# Side-chain substitutions in a minibinder against a plant ribonuclease E/G domain protein

The target is an RNA-binding protein AU-1/Ribonuclease E/G domain-containing protein from seed plants (Spermatophyta), possibly a single domain of it.

Target sequence: MFGQGTSQEKAILDVNLEAAKQIARELRLRDIGGIIVVDFIDMTDDSNKRLIYEEMKKAVEKDRSTVGVSELSKLGLMEITRKRVMCY

Starting minibinder, 67 residues: RRVLRIRVRGRSVGVYVVESRAEADAALEALKRFRLEARRRGEDPFGTPERERERVEEVRRVMERVQ

Predicted structure:
């Protein structure tokens, strides 16, 4: 693990990374469709914001549906679009 | 229609699902309430009224794309 100089930002990053994995799982298990707005805990480091985006993209790869993921905004918001698999 | 709270190590990340414009308004109110609660618990270290207002406007713009 590369966490150098543990700080509040590093702790927040770890929380957000774990949350991304759990969110992707919940979207799949509950077959959630529509626009999903994820309000990650605020971060200031752009490289950390990029890590959360990459983690979410990886986490949704196993989803059978089409899932779109945006990069985090300046304010830590991520937009996800997902189509439901079971629409009958 | 649905709000999820993802809890990790004593912190929460809010997730707001919107399938219609009516749900967009409810999601926006839930987001505002969630952030207020998080700030009261010291779980929003960068939270200020100005940043909250900016976040609400950003969510509003996302929600305007809902058809």
């Amino acid at each position: 693990m590369f966490g150098q100089g543990t700080s509040q930002e590093k702790a927040i990053l770890d929380v957000n990374l774990e949350a991304a994995k759990q969110i992707a799982r919940e979207l799949r298990l509950r077959d959630i469709g529509g626009i999903i707005v994820v309000d990650f805990i605020d971060m200031t480091d752009d490289s950390n914001k990029r890590l959360i985006y990459e983690e979410m993209k990886k986490a949704v790869e196993k989803d059978r549906s089409t899932v779109g993921v945006s990069e985090l905004s300046k304010l830590g918001l991520m937009e996800i679009t997902r189509k439901r698999v079971m629409c009958y | 229609r649905r709000v999820l709270r993802i809890r990790v190590r004593g912190r929460s990340v809010g997730v707001y699902v919107v399938e219609s414009r009516a749900e967009a308004d409810a999601a926006l109110e839930a987001l505002k309430r969630f952030r207020l609660e998080a700030r009261r618990r010291g779980e929003d270290p960068f939270g200020t009224p100005e940043r909250e207002r900016e976040r609400v406007e950003e969510v509003r713009r996302v929600m305007e794309r809902v058809q």

The site centres on target strand Ile35–Asp39, which pairs with the binder's second strand through backbone hydrogen bonds. On one side, a target helix offers Val15, Ala19 and Ile23 to the binder's strands. On the other, the binder's helices meet the target's acidic Asp39, Asp42 and Glu79 and hydrophobic Leu75 and Leu77.

All structures and outcomes here come from computation, not measurement. Each round makes a substitution in the parent, the best design so far.

## 1. Tyr16→Asn

Tyr16→Asn, in the binder's second strand, is predicted to boost binding greatly and is carried forward. Both residues make the same backbone hydrogen bond to target Val37, so the local contact does not explain the gain. The pose shifts, however: binder Val18 and Ala24 settle against target Ile35, and binder Arg21 pairs with target Glu79, while salt bridges to target Arg84 and Asp42 are lost. The benefit may come from this repositioning.

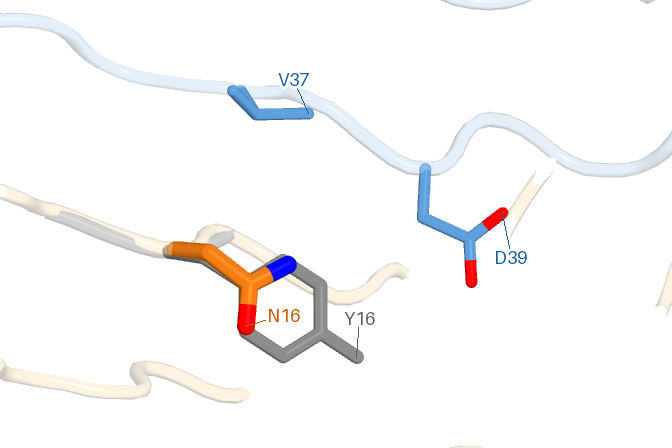
Tyr16→Asn, with the old side chain in gray, the new one in orange, and target Val37 and Asp39 in blue. The close-ups each come from a single predicted structure, whose polar contacts are dashed; the text follows the consensus of the predictions, so the two can differ.

## 2. Pro45→Ala

Predicted affinity decreases sharply with Pro45→Ala, and the parent stays. Either residue, in the loop between the binder's helices, only grazes target Asp42. Contacts do not account for the loss; proline's rigid ring may hold the loop in a useful shape.

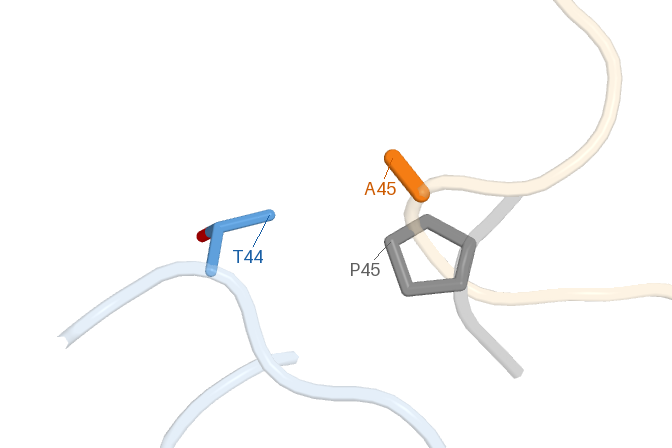
Pro45→Ala near target Thr44, with the old binder laid onto the new pose.

## 3. Arg35→Tyr

The predicted effect of Arg35→Tyr, in the binder's first helix, is strongly negative, so arginine stays. It forms salt bridges with target Asp39 and Asp42 and hydrogen bonds to the backbone of target Phe40 and Leu75. Tyrosine engages only Asp39, and the pose shifts, undoing the contacts gained in round 1. A neutral ring probably cannot replace a charged group with several hydrogen-bond donors.

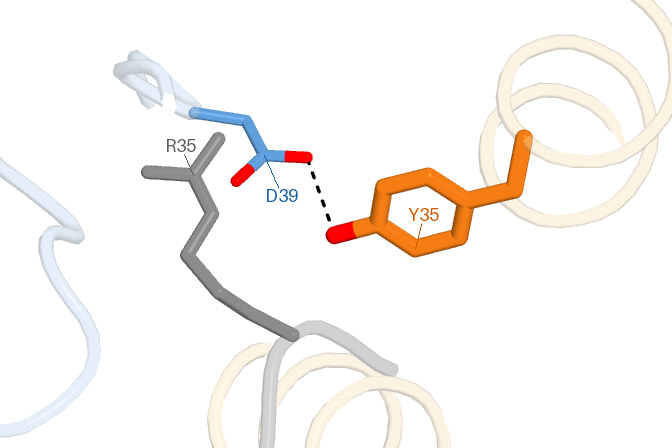
Arg35→Tyr beside target Asp39, with the old binder laid onto the new pose.

## 4. Arg21→Gly

Arg21→Gly is predicted to diminish binding severely and is dropped. Arginine links the binder's first helix to target Glu79 through a salt bridge, and the variant cannot be placed reliably on the target. Both the lost charge and glycine's flexibility could contribute.

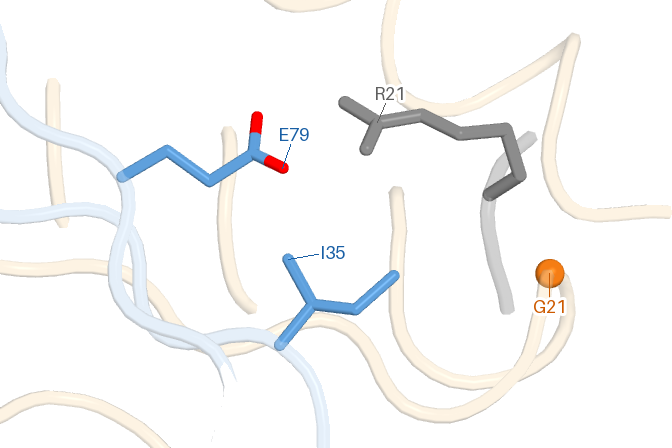
Arg21→Gly overlaid on the parent's pose, near target Ile35 and Glu79.

## 5. Arg11→Ala

With Arg11→Ala, predicted affinity increases, and the variant becomes the parent. This second-strand position rests against target Val15 before and after, while binder Phe46 loses contact with target Gln8. No new contact explains the gain, though a small nonpolar group may suit valine better than a long charged one.

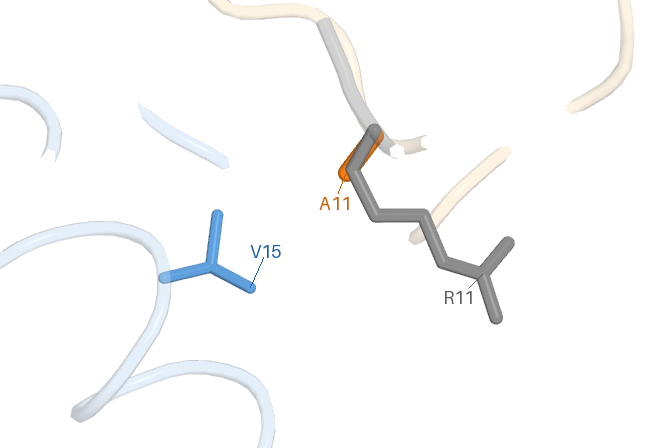
Arg11→Ala beside target Val15.

## 6. Val18→Met

Val18→Met leaves predicted affinity about the same and is not kept. This second-strand residue retains its backbone hydrogen bond and packing with target Ile35, and methionine also reaches target Val37. The extra hydrophobic reach apparently adds little.

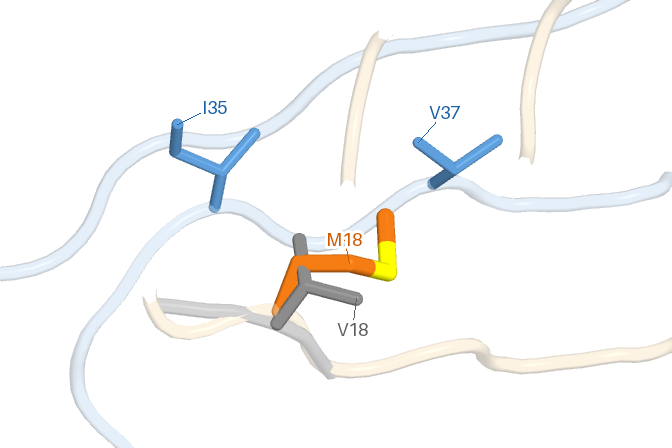
Val18→Met beside target Ile35 and Val37.

## 7. Arg35→Tyr

In the parent carrying Ala11, Arg35→Tyr is again predicted to diminish binding greatly and is discarded. Here arginine pairs with target Asp39 and hydrogen-bonds to the backbone of target Phe40, Leu75 and Gly76. The tyrosine variant has no dependable modelled placement, suggesting that this network anchors the binder.

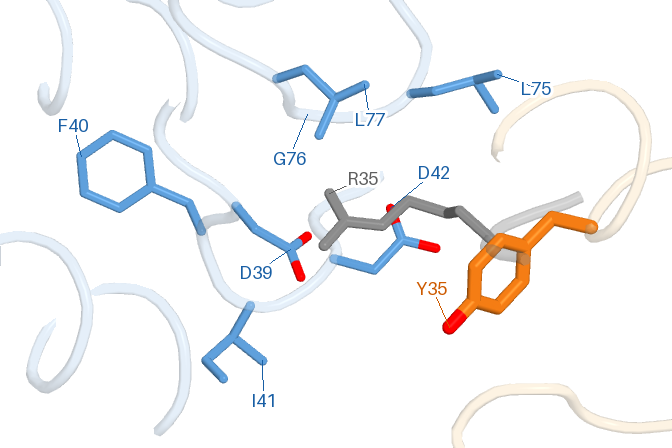
Arg35→Tyr overlaid on the parent's pose, among target Asp39–Asp42 and Leu75–Leu77.

## 8. Arg21→Met

Arg21→Met has a strongly negative predicted effect, leaving the parent in place. Methionine cannot form the salt bridge to target Glu79, and the binder's position becomes uncertain. Since methionine suits helices yet fares badly like glycine, the missing charged group is the likelier cause of both losses.

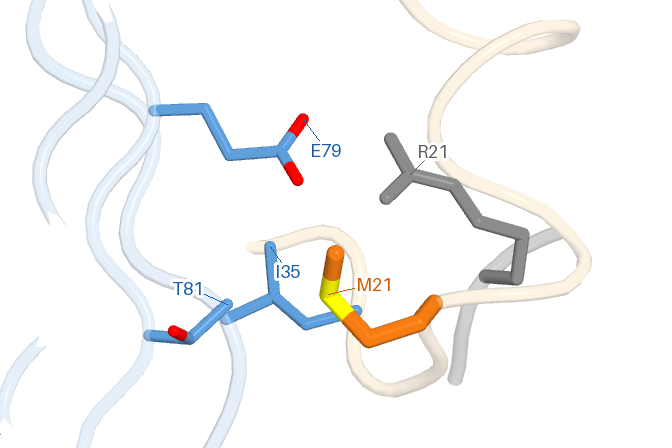
Arg21→Met overlaid on the parent's pose, near target Ile35, Glu79 and Thr81.

## 9. Leu4→Arg

Predicted binding is essentially unchanged by Leu4→Arg, which is not adopted. Leucine, in the binder's first strand, only brushes target Arg30 and Ile32. Arginine gains a salt bridge to target Glu26 but approaches the positive Arg30, so attraction and repulsion may cancel. Contacts elsewhere are both gained and lost.

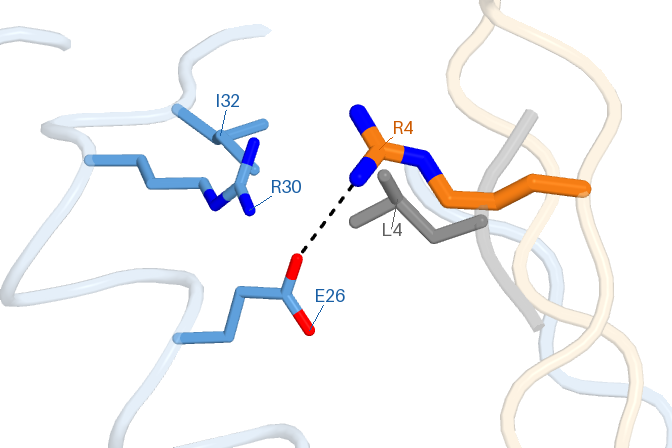
Leu4→Arg near target Glu26, Arg30 and Ile32.

## 10. Ala24→Leu

Predicted affinity decreases steeply with Ala24→Leu, so alanine remains. Its methyl group, on the binder's first helix, lies against target Ile35. The leucine variant yields no trustworthy pose, plausibly because the gap is too tight for a larger side chain.

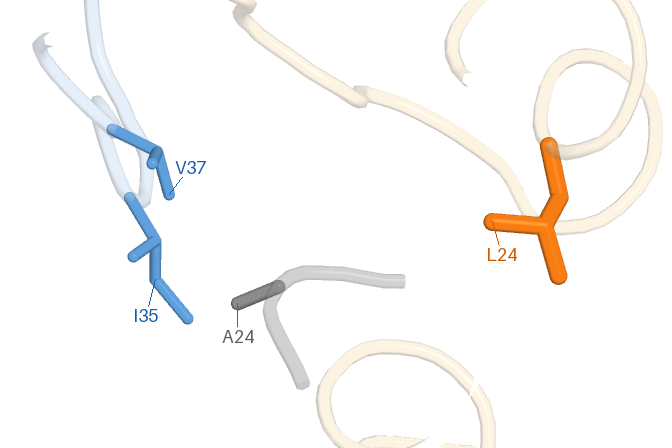
Ala24→Leu overlaid on the parent's pose, beside target Ile35 and Val37.

## 11. Lys32→Ala

The predicted effect of Lys32→Ala is neutral, and the parent stands. Lysine, in the binder's first helix, lies across target Leu75 and Leu77, which alanine scarcely reaches. That packing seems dispensable, although a new salt bridge between binder Arg9 and target Asp14 could be compensating.

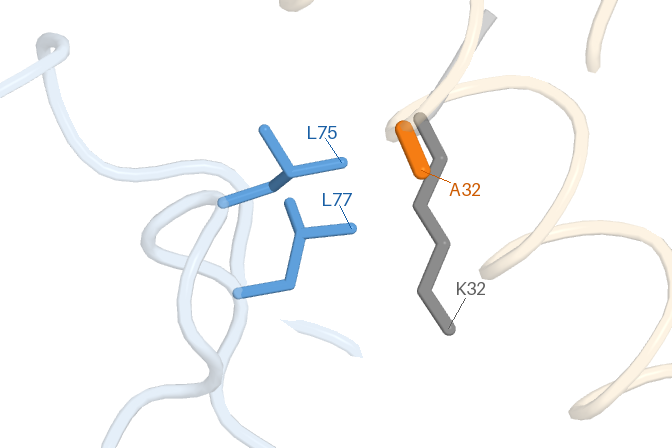
Lys32→Ala beside target Leu75 and Leu77.

## 12. Leu4→Pro

Leu4→Pro makes little difference to predicted binding and is set aside. Proline sits against target Arg30, which leucine hardly contacts, and binder Val3 now meets target Ile32. Proline often disrupts strands, so its tolerance suggests that this position contributes little.

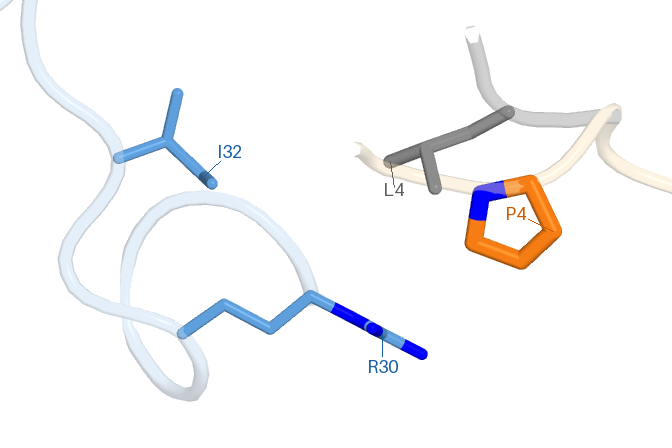
Leu4→Pro near target Arg30 and Ile32.

## 13. Phe46→Glu

Phe46→Glu is predicted to diminish binding substantially and is rejected. From the binder's loop, phenylalanine covers target Ala11, Ile12 and Ile41, whereas glutamate keeps only Ile41. Binder Ala11 also loses contact with target Val15. A carboxylate is probably a poor partner for this hydrophobic patch.

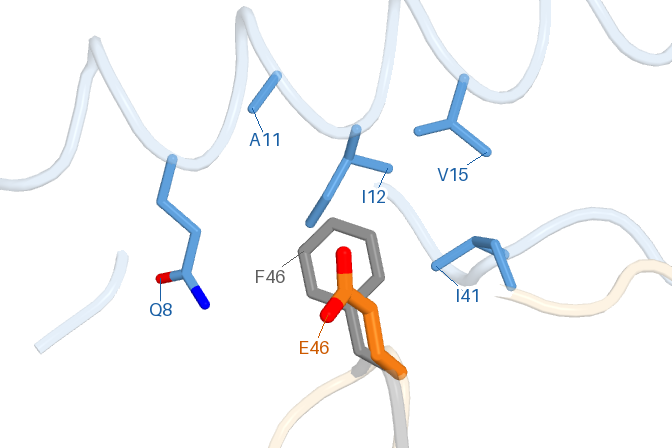
Phe46→Glu among target Gln8, Ala11, Ile12, Val15 and Ile41.

## 14. Val15→Ala

Predicted affinity holds roughly steady with Val15→Ala in the binder's second strand, and the parent is retained. Valine presses against target Ile23, while alanine only skims it and target Ile36–Val38. Binder Leu4 gains contact with target Ile32, which may offset a small packing loss.

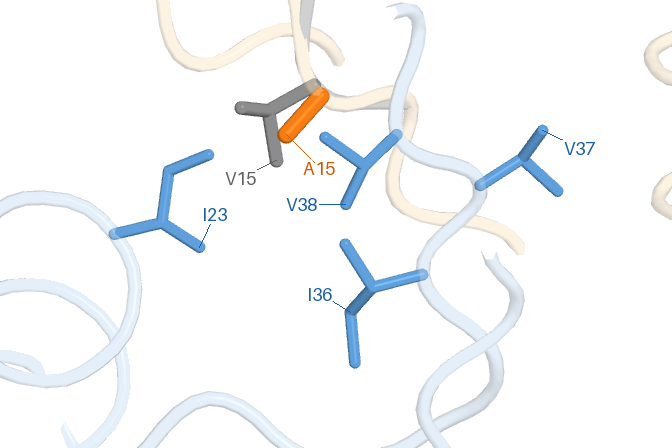
Binder Val15→Ala near target Ile23, Ile36, Val37 and Val38.

## 15. Asn16→Tyr

Asn16→Tyr, which restores the starting residue, has a positive predicted effect and enters the parent. The backbone hydrogen bond to target Val37 is unchanged, so contacts offer no explanation. Opposite substitutions have now each helped, arguing against a fixed preference for either side chain. The context differs: binder Ala11 is present, and the contacts gained in round 1 survive tyrosine's return.

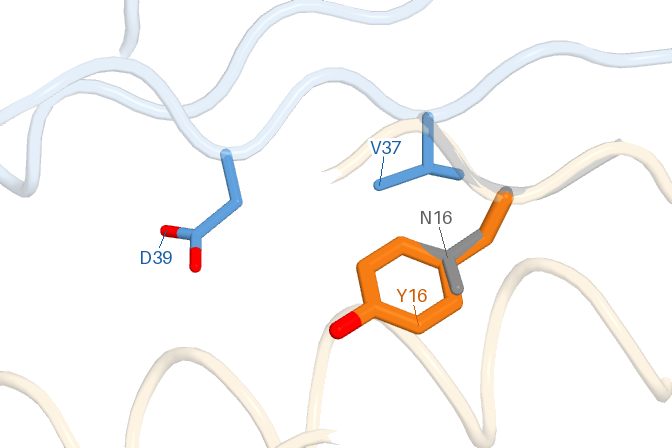
Asn16→Tyr beside target Val37 and Asp39.

## 16. Arg35→Leu

With Arg35→Leu, predicted affinity decreases greatly, and arginine is kept. Leucine makes only marginal contact with target Asp39 and cannot supply arginine's salt bridge or hydrogen bonds to the target backbone. The pose shifts, losing some packing against target Val15, Ile35 and Ile41. As with tyrosine, bulk seems no substitute for the polar network.

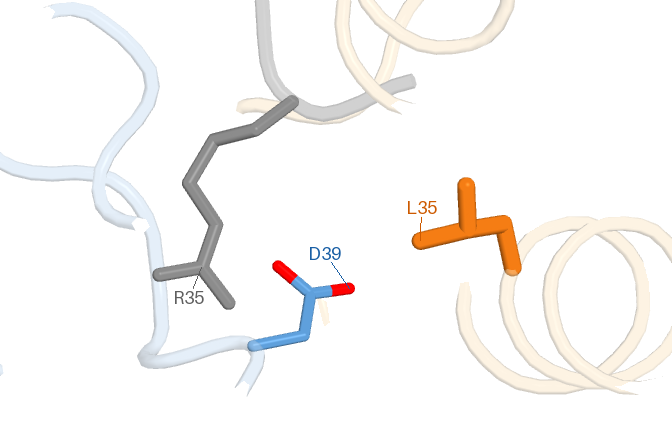
Arg35→Leu near target Asp39, with the old binder laid onto the new pose.

## 17. Lys32→Ala

Repeated with binder Tyr16 restored, Lys32→Ala is again predicted to be neutral and is not carried forward. Packing against target Leu75 and Leu77 fades, and binder Asp44 loses a hydrogen bond to target Gln8. No new contact compensates this time, strengthening the inference that lysine is dispensable.

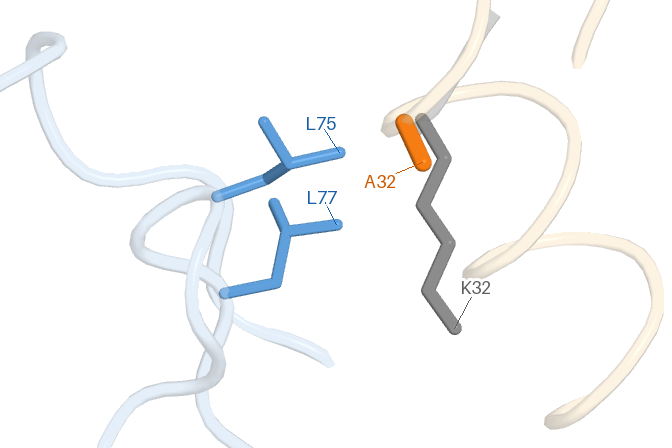
Lys32→Ala next to target Leu75 and Leu77.

## 18. Leu36→Lys

Leu36→Lys, in the binder's first helix, leaves predicted binding much as it was, so the parent stays. Both side chains lean on target Leu75, which binder Arg39 now also contacts. Lysine's hydrocarbon stem can probably stand in for leucine here.

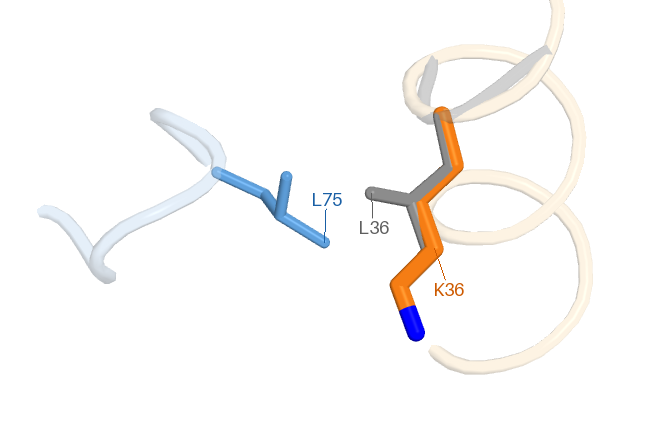
Leu36→Lys beside target Leu75.

## The final design

The best design overall is the parent from round 15: RRVLRIRVRGASVGVYVVESRAEADAALEALKRFRLEARRRGEDPFGTPERERERVEEVRRVMERVQ

Its interface is modelled with confidence, and its predicted binding is far better than the starting design's. Because binder position 16 returns to tyrosine, Arg11→Ala is the only net substitution. Its local contact does not explain so large a gain, which may reflect the binder's altered seating: the first helix now makes more of the interface and the second helix less.

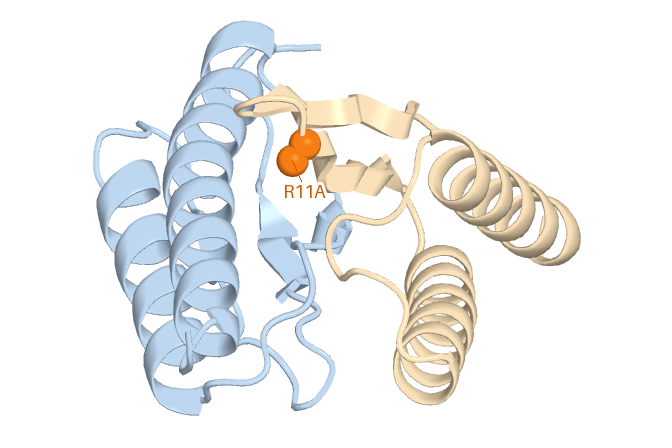
The final complex, with the target in pale blue, the binder in pale orange and the Arg11→Ala side chain as orange spheres.

## What this target wants from a binder

The predictions favor a strand that pairs with the target's, using the backbones of binder Gly14, Tyr16 and Val18 against target Asp39, Val37 and Ile35. Nonpolar binder Ile6, Val8, Val13 and Val17 pack alongside, though none is tested here. Alanine is preferred to arginine at binder position 11.

The binder's first helix does best with Arg35 for target Asp39 and nearby backbone groups, Arg21 for target Glu79, and a small Ala24 against target Ile35. Its loop favors rigid Pro45 and hydrophobic Phe46, the latter covering target Ala11, Ile12 and Ile41.

The predictions argue against neutral replacements for either arginine, added bulk at binder position 24, loss of the loop proline, or an acidic group at position 46. Binder positions 4, 15, 18, 32 and 36 tolerate the substitutions tried, but extra contacts there bring no clear predicted benefit.